# Mutating a nanobody against an archaeal SUI1 homolog

A phenylalanine in a loop near the C-terminus is a landmark of this site on the target, the archaeal protein translation factor SUI1 homolog.

Target sequence: MSVEILDSILKGVFKEQQVIKIRVEKRKGHRDVTIITGFDTKDPELRKIVSELKSKLACGGTIKDDHVELQGDHRHKVKEFLIAKGFSESNILVE

Starting nanobody: EVQLVESGGGLVQPGGSLRLSCAASGVTSVTNVMGWFRQAPGKGREFVATHGSIAFGSRTNYADSVKGRFTISRDNAGNSVYLQMNSLRAEDTAVYYCLFLSIDVSRPGEPDEYWGQGTQVTVSS

The two are predicted to dock like this:
């Protein structure tokens, strides 16, 4: 496949990138919850990613209708994990 | 090494439907794109559709000539991609090739590209 055709395919795939946003909410009892937005929460692949996250971080968590919740402040560890899985750093925003 | 197995081609009348399947084995990258290209006799390979993994937002893209008629979908469990082709026309006659692009963000360089053997789709009265 020519370099021009490959580049056109990659530009088409990445034309409108979703931004993955990672923030913390403080909850009752001095508990932190990591909030991850930007995923399609109906995508079955997300369940696999979240399961691996919970295992690696040894934390609880759940997928809600429009975001993922993880118990604790894991903002930077989540970013590192997603980069290691192959997500582009330029599309990950820690708030 | 990624290996691709295509199926679902055949002979169909104009206005008919076919569903192509492509199963990938040996997949080690979570950053990948699967898709379909086609090649009519005497022509170059042309883009049909792509489906990114979740690392790329699971985005789909289509050639203008197939929009509204073709639907690409993806099965996470088996690393399989499908092309539902409806309202087929004579100009859709081609060999359809499955594409797998493996992108390794930890290593600079071009993506590794893998192609299936092709499956013939013939749309004829």
């Amino acid at each position: 496949m020519s370099v021009e055709i490959l580049d056109s395919i990659l530009k088409g795939v990445f034309k409108e990138q979703q931004v993955i946003k990672i923030r913390v909410e403080k909850r009752k009892g001095h508990r932190d919850v990591t909030i991850i937005t930007g995923f399609d929460t109906k995508d079955p692949e997300l369940r696999k990613i979240v399961s691996e996250l919970k295992s690696k971080l040894a934390c609880g968590g759940t997928i809600k209708d429009d975001h993922v919740e993880l118990q604790g402040d894991h903002r930077h560890k989540v970013k590192e994990f997603l980069i290691a899985k192959g997500f582009s750093e330029s599309n990950i925003l820690v708030e | 090494e990624v290996q691709l197995v295509e199926s679902g081609g055949g002979l169909v009348q104009p206005g008919g439907s076919l569903r192509l399947s492509c199963a990938a084995s040996g997949v080690t990258s979570v950053t990948n794109v699967m898709g379909w290209f086609r090649q009519a006799p005497g022509k170059g390979r042309e883009f049909v559709a792509t489906h990114g993994s979740i690392a790329f937002g699971s985005r789909t893209n289509y050639a203008d000539s197939v929009k509204g008629r073709f639907t690409i979908s993806r099965d996470n469990a088996g690393n399989s991609v499908y092309l539902q082709m409806n309202s087929l026309r004579a100009e859709d006659t081609a060999v359809y090739y499955c594409l797998f692009l493996s992108i390794d963000v930890s290593r600079p360089g071009e993506p590794d590209e893998y192609w299936g053997q092709g499956t013939q789709v013939t749309v004829s009265s």

Every structure here is computed, and every outcome comes from comparing modelled interfaces, with nothing measured. Numbering runs sequentially along each chain, without an antibody scheme. Each mutant is made from the current lead, the best binder so far. That is initially the starting nanobody, which cannot be placed confidently on the target.

## Mutant 1

Q: Does S53R+S58T gain or lose predicted affinity?

A: It loses affinity. Both CDR2 serines grow, one becoming positively charged. Neither design docks reliably, so contacts cannot explain the loss.

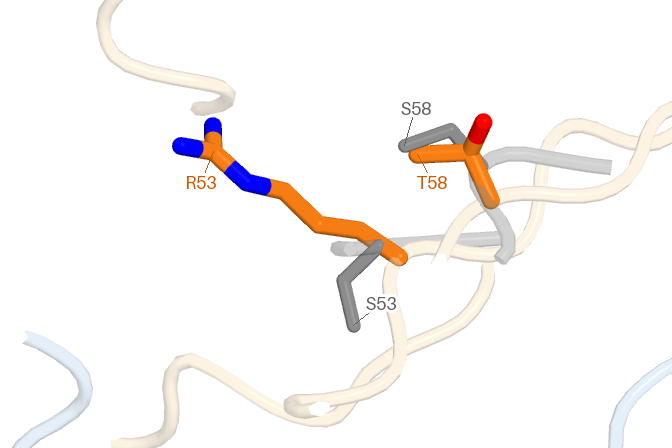
S53R and S58T, with the old binder overlaid on the new pose; old side chains are gray, new ones orange and target residues blue, though none is near enough here. Only one of the repeated predictions is pictured each time, with dashes for its possible hydrogen bonds; the description keeps to bonds found in a majority of the models.

## Mutant 2

Q: True or false: V33L+I54H+E113F is predicted to favor binding.

A: False; it is predicted to disfavor it. The mutations enlarge a CDR1 side chain, make CDR2 more polar and remove a CDR3 charge. Placement remains uncertain.

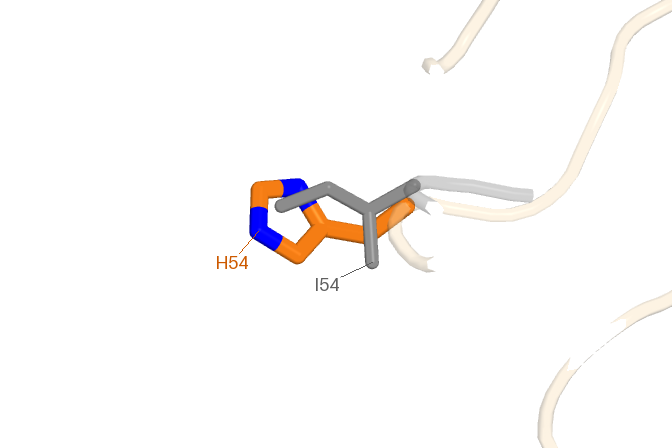
I54H, with the old binder overlaid on the new pose and no target residue nearby.

## Mutant 3

Q: How does T31D+F56N fare in the model against the current lead?

A: About equally, so the lead stays. Adding a CDR1 acid and removing a CDR2 ring leaves the binding mode unresolved.

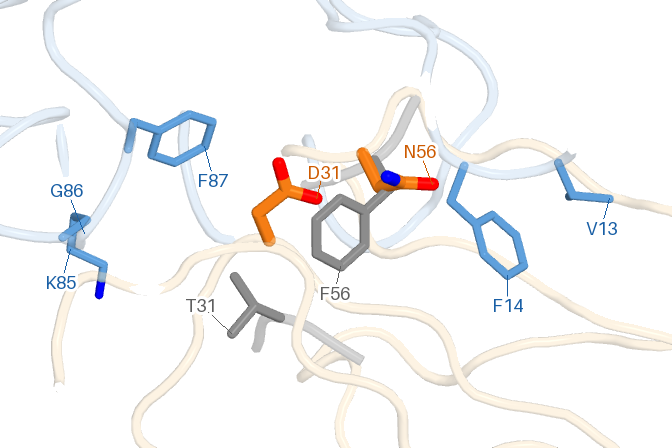
T31D and F56N with target V13, F14 and K85 to F87.

## Mutant 4

Q: Does V30K+F56M+S58G raise predicted binding?

A: It doesn't; it lowers it. CDR1 gains a charge and CDR2 gains flexibility, but there is no dependable interface to interpret.

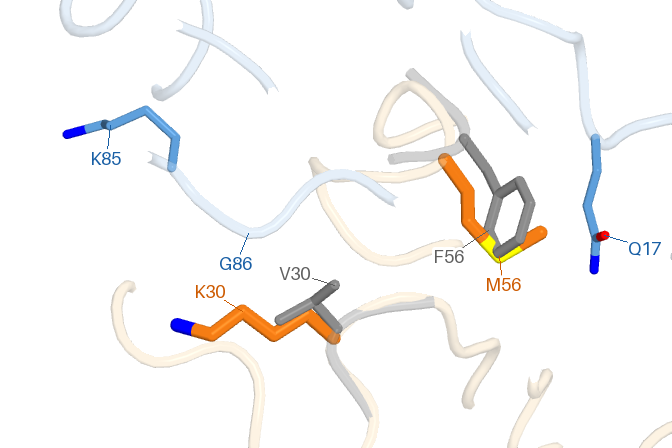
V30K and F56M with target Q17, K85 and G86, the old binder overlaid on the new pose.

## Mutant 5

Q: Is S106N+P111R expected to increase affinity?

A: Yes, and this CDR3 pair is carried forward. A credible pose emerges, in which binder R111 forms a salt bridge with target D7 and lies against target L6 and L10. Arginine plausibly suits this helix by offering a charged tip to the acid and a hydrocarbon stem to the leucines. Binder N106 only grazes target S88, but neither mutation is tested alone.

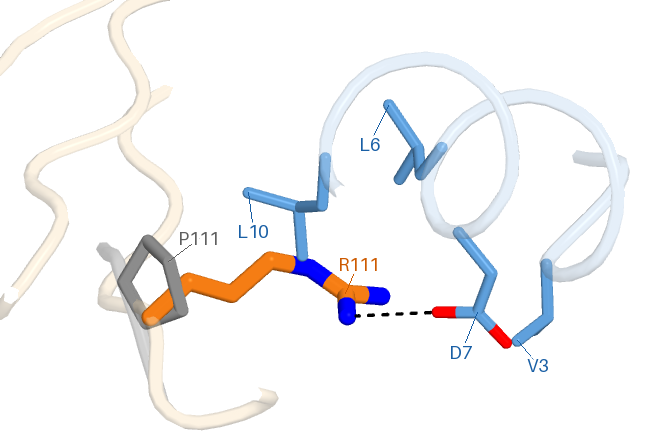
P111R with target V3, L6, D7 and L10.

## Mutant 6

Q: Does I54P+G57H+S58R show enhanced predicted affinity?

A: No, greatly diminished, and the pose becomes unreliable. In the lead's CDR2, I54 nestles among target F39, D43, E45, L46 and I49, with a backbone hydrogen bond to E45. Binder S58 hydrogen-bonds to target D43, and binder G57 skims target E16 and Q18. Proline lacks a backbone NH, and the other replacements may crowd the loop.

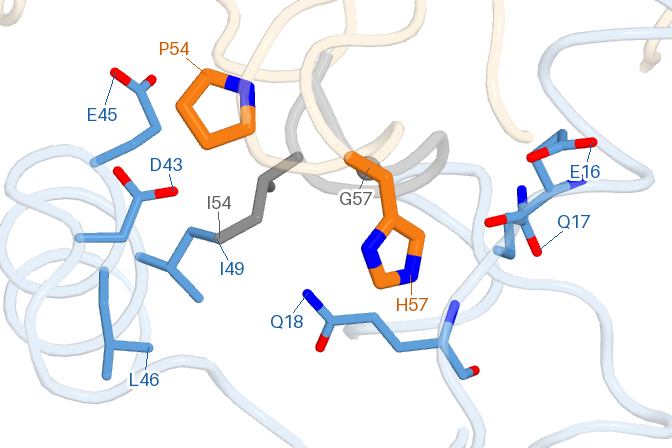
I54P and G57H with target E16 to Q18, D43, E45, L46 and I49.

## Mutant 7

Q: Does S29R+S53R+S58T gain or lose predicted affinity?

A: It loses affinity, along with a clear placement. In the lead, S29 brushes target K85 and G86, where arginine might be repelled, and S53 brushes target E45. Threonine keeps a hydroxyl at binder position 58, but its branch could disturb the bond to target D43.

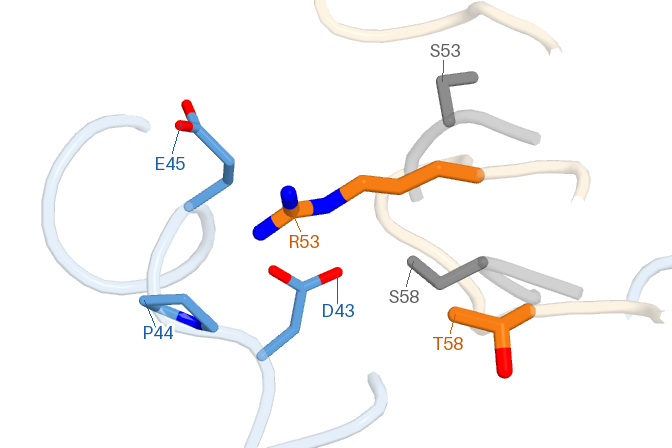
S53R and S58T with target D43, P44 and E45.

## Mutant 8

Q: True or false: G57S+G109M+E113L would favor binding in the model.

A: False; it would disfavor it. The replaced residues make only glancing contacts, binder G109 with target L10 and F14 and binder E113 with target L6, for example. These hardly explain the mutant's uncertain docking, though losing two glycines may restrict the loops.

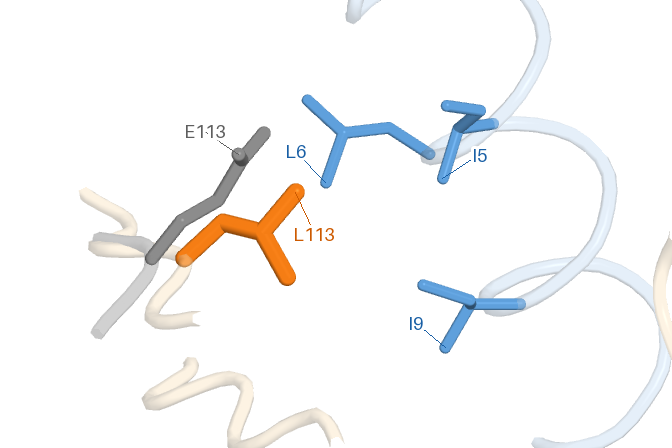
E113L with target I5, L6 and I9.

## Mutant 9

Q: How is V33Y+S58Q predicted to fare against the current lead?

A: Far worse, with no trustworthy pose. Binder V33 rests on target V13, where tyrosine may be too large. Glutamine may overreach the hydrogen bond that binder S58 makes to target D43.

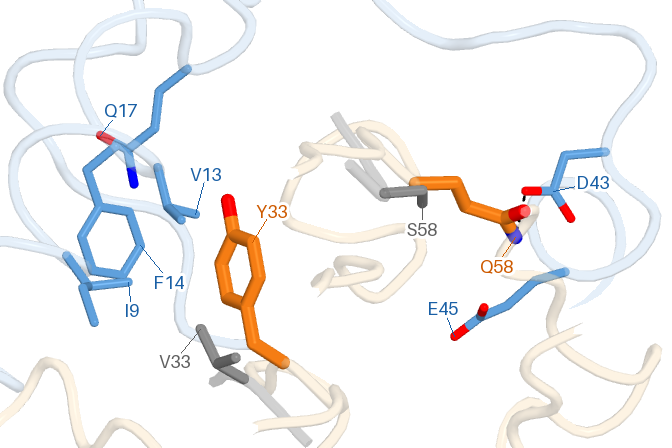
V33Y and S58Q with target I9, V13, D43 and neighbors.

## Mutant 10

Q: Does S29F+G52S raise predicted binding?

A: It does, greatly, and becomes the current lead. In CDR1, F29 packs against target K85 and G86, which serine only brushed; the ring plausibly covers the lysine's hydrocarbon stem. In CDR2, S52 lightly meets target V13, where glycine had no steady contact. Binder V33 also shifts from target V13 to I9, and binder V105 gains target F87. Either mutation could contribute.

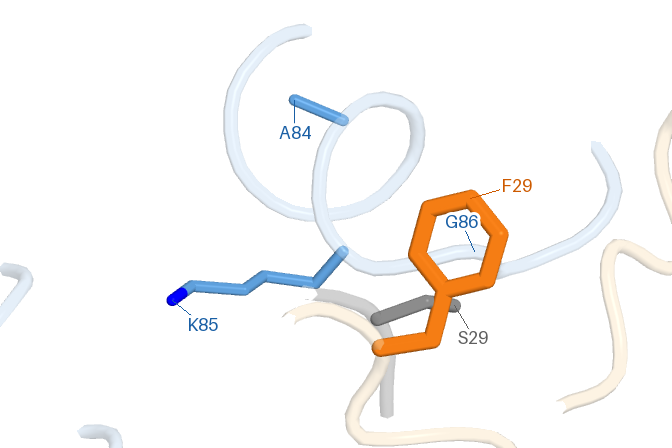
S29F with target A84, K85 and G86.

## Mutant 11

Q: Is T28I+A55V+V105I expected to increase affinity?

A: No; a large decrease is expected, and docking turns doubtful. Binder A55 pairs backbones with target Q18 and touches target F87, while binder V105 fits against target F14, Q17, F87 and S88. Both may lack room to grow. Binder T28 has only marginal contact with target K85.

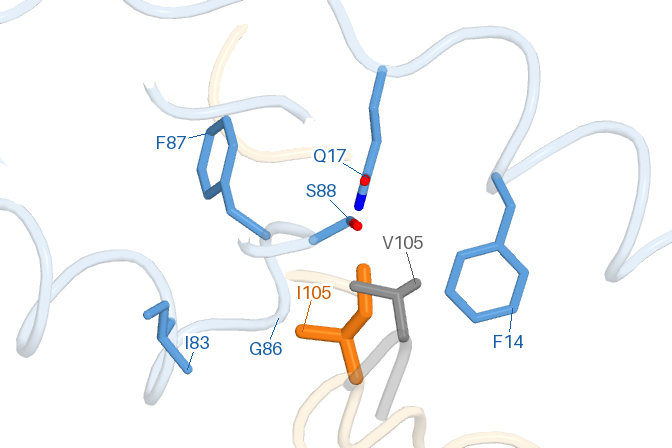
V105I with target F14, Q17, F87, S88 and neighbors.

## Mutant 12

Q: Does V30L+L99K+D104N show enhanced modelled affinity?

A: No, sharply diminished, without a settled pose. Binder V30 pairs backbones with target K85 and contacts target F87, a fit leucine could upset. Lysine puts a charge where binder L99 meets target L6, probably an unfavorable setting. Binder D104 has no steady contact to lose.

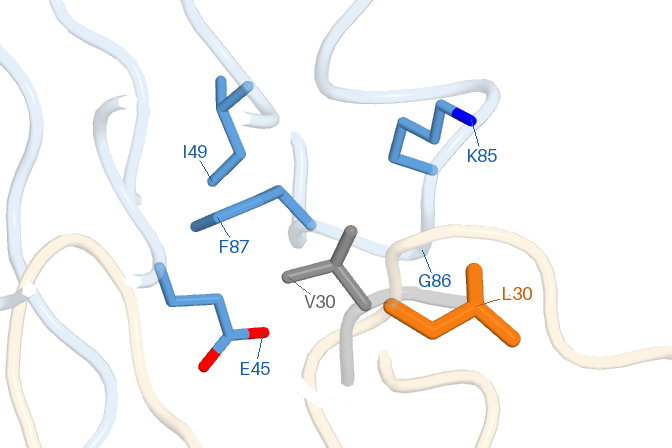
V30L, overlaid on the lead's pose, with target E45, I49 and K85 to F87.

## Mutant 13

Q: Does S58I+L99Y+L101F gain or lose predicted affinity?

A: It loses a great deal, and its placement is unclear. Isoleucine cannot reproduce the side-chain hydrogen bond from binder S58 to target D43. In CDR3, rings may crowd the space where L99 meets target L6 and L101 skims target L6 and I9.

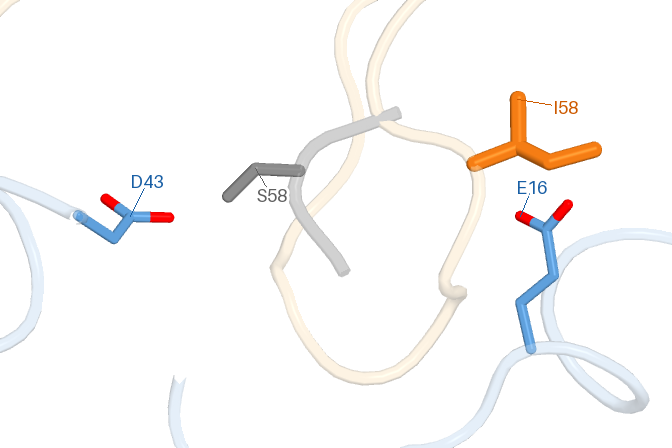
S58I, overlaid on the lead's pose, with target E16 and D43.

## Mutant 14

Q: True or false: F29S+I54V+N106P is predicted to favor binding.

A: False; predicted binding falls steeply, and no firm pose remains. The binder gives up its ring against target K85 and shortens the side chain reaching target F39 and L46. Proline also removes the amide of binder N106, a residue that now hydrogen-bonds to the target backbone at F87 and E89.

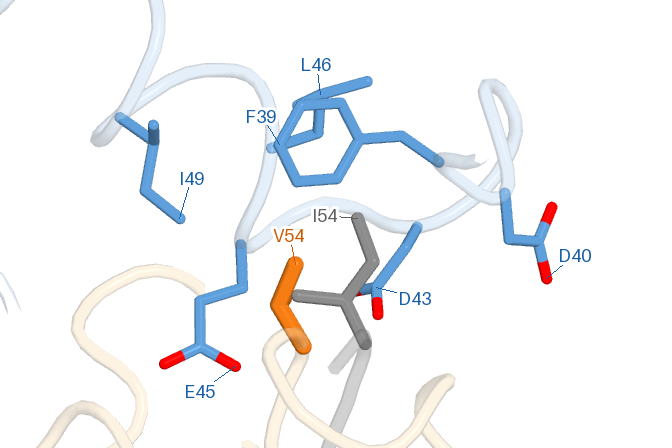
I54V with target F39, D43, E45, L46 and I49.

## Mutant 15

Q: How does V30E+A55L fare in the model?

A: Far worse, with docking unresolved. Both original residues make backbone hydrogen bonds and lean on target F87. A charge or extra bulk beside that ring may spoil this close approach.

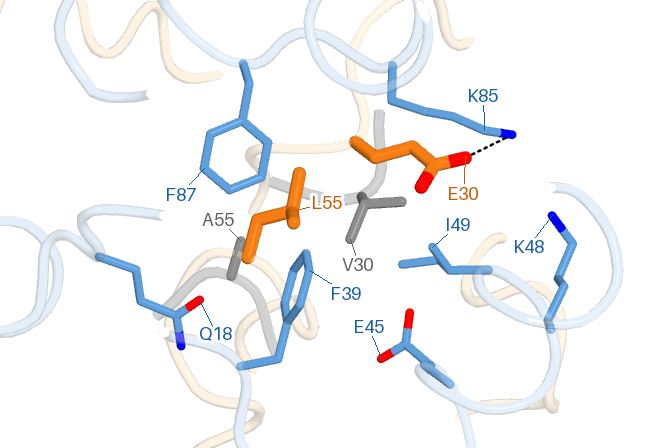
V30E and A55L with target Q18, E45, K85, F87 and neighbors.

## Mutant 16

Q: Does S53D+N106G raise predicted binding?

A: It doesn't; it lowers it markedly and leaves the pose in doubt. Binder S53 sits at the edge of target E45, which could repel aspartate. Glycine may forfeit the hydrogen bonding from binder N106 to target F87 and E89.

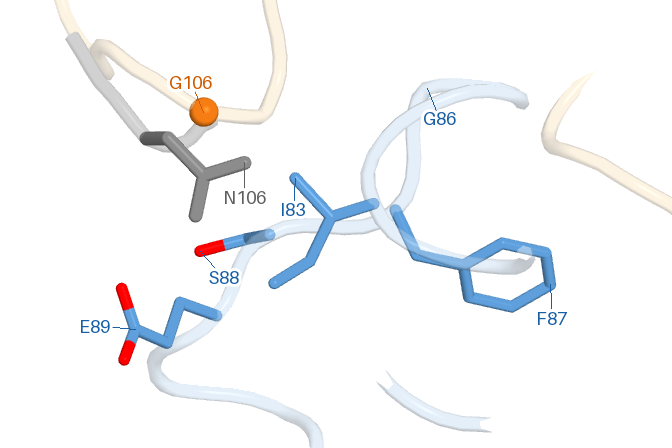
N106G with target I83 and G86 to E89.

## Mutant 17

Q: Is T50R+S102L+D104N expected to increase affinity?

A: Yes, and all three are kept. In CDR2, R50 lies against target I9, which the shorter threonine scarcely reached. In CDR3, N104 gains a faint contact with target F14, while position 102 still has no steady partner.

The surrounding packing shifts too. Binder V33 and F47 move from target I9 and I5 to V13 and I9, respectively; binder I103 gains target V13, and binder V105 loses target F14. The benefit may lie partly in this rearrangement.

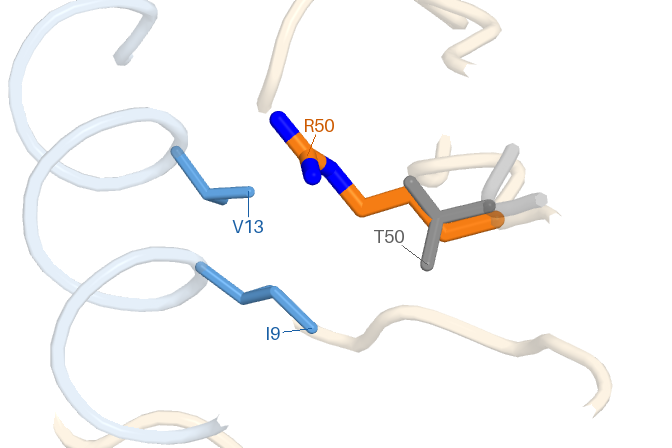
T50R with target I9 and V13.

## Mutant 18

Q: Does F29S+R50T+R111P show enhanced predicted affinity?

A: No, diminished, though the mutant still docks credibly. Binder S29 only grazes target K85 and G86. Binder P111 touches target L6 and L10 but lacks the salt bridge to D7, and binder T50 still meets target I9. Other contacts are traded around the target's N-terminal helix. The missing ring and salt bridge are plausible causes, but are not separated here.

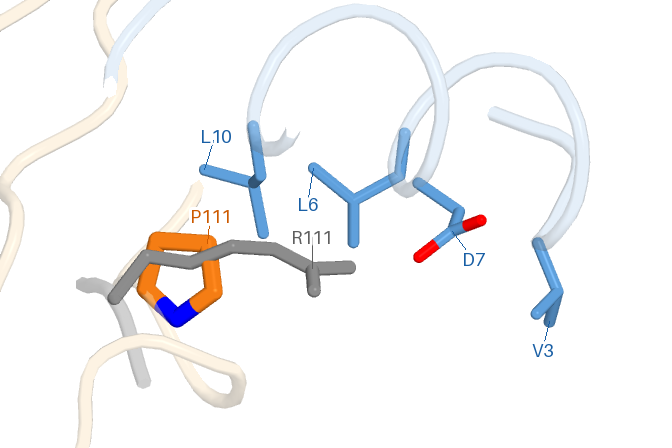
R111P with target V3, L6, D7 and L10.

## Mutant 19

Q: Does L99Y+L101E gain or lose predicted affinity?

A: It loses heavily, with no reliable placement. Binder L99 and L101 only skim target L6 and I9, respectively, so lost contacts explain little. A bulky ring and an acid may sit poorly beside this hydrophobic helix face.

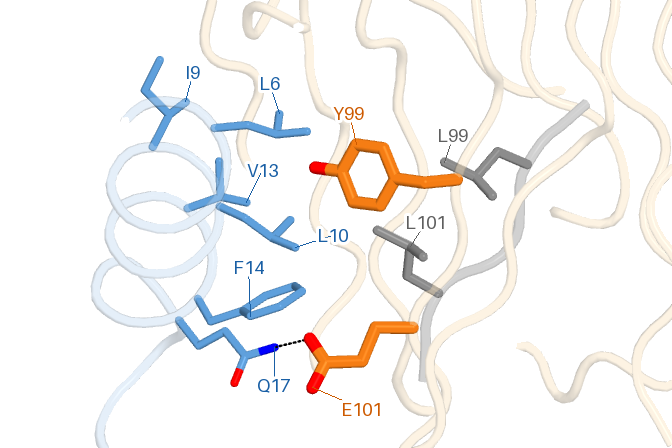
L99Y and L101E with target L6, I9, L10, V13, F14 and Q17.

## The final design

The best design is mutant 17, which carries S29F+T50R+G52S+S102L+D104N+S106N+P111R. It is predicted to bind far better than the start, with moderate confidence in its interface.

Final sequence: EVQLVESGGGLVQPGGSLRLSCAASGVTFVTNVMGWFRQAPGKGREFVARHSSIAFGSRTNYADSVKGRFTISRDNAGNSVYLQMNSLRAEDTAVYYCLFLLINVNRPGERDEYWGQGTQVTVSS

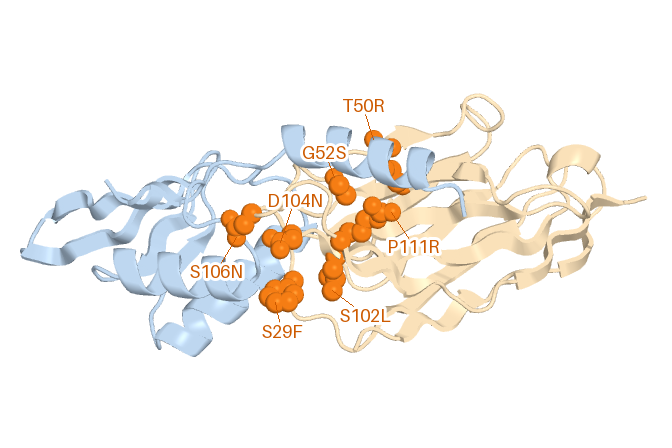
The final complex, with the target pale blue, the binder pale orange and side chains that differ from the start as orange spheres.

## What this target wants

Along the target's N-terminal helix, the predictions favor hydrophobic packing from binder V33, F56, I103 and P108, helped by framework F37 and F47. Arginine appears to suit binder position 50, against target I9, and position 111, where it pairs with target D7.

At the target's K85 to S88 stretch, they favor an aromatic at binder position 29, compact nonpolar residues at 30, 55 and 105, and a hydrogen-bonding asparagine at 106. Around target F39 to I49, they favor binder I54 for packing and a small hydroxyl, binder S58, for target D43.

They disfavor enlarging binder positions 30, 55 and 58, introducing proline at 54 or 106, and putting rings or charges at 99 and 101. Because every mutant combines mutations, each of these preferences remains an inference.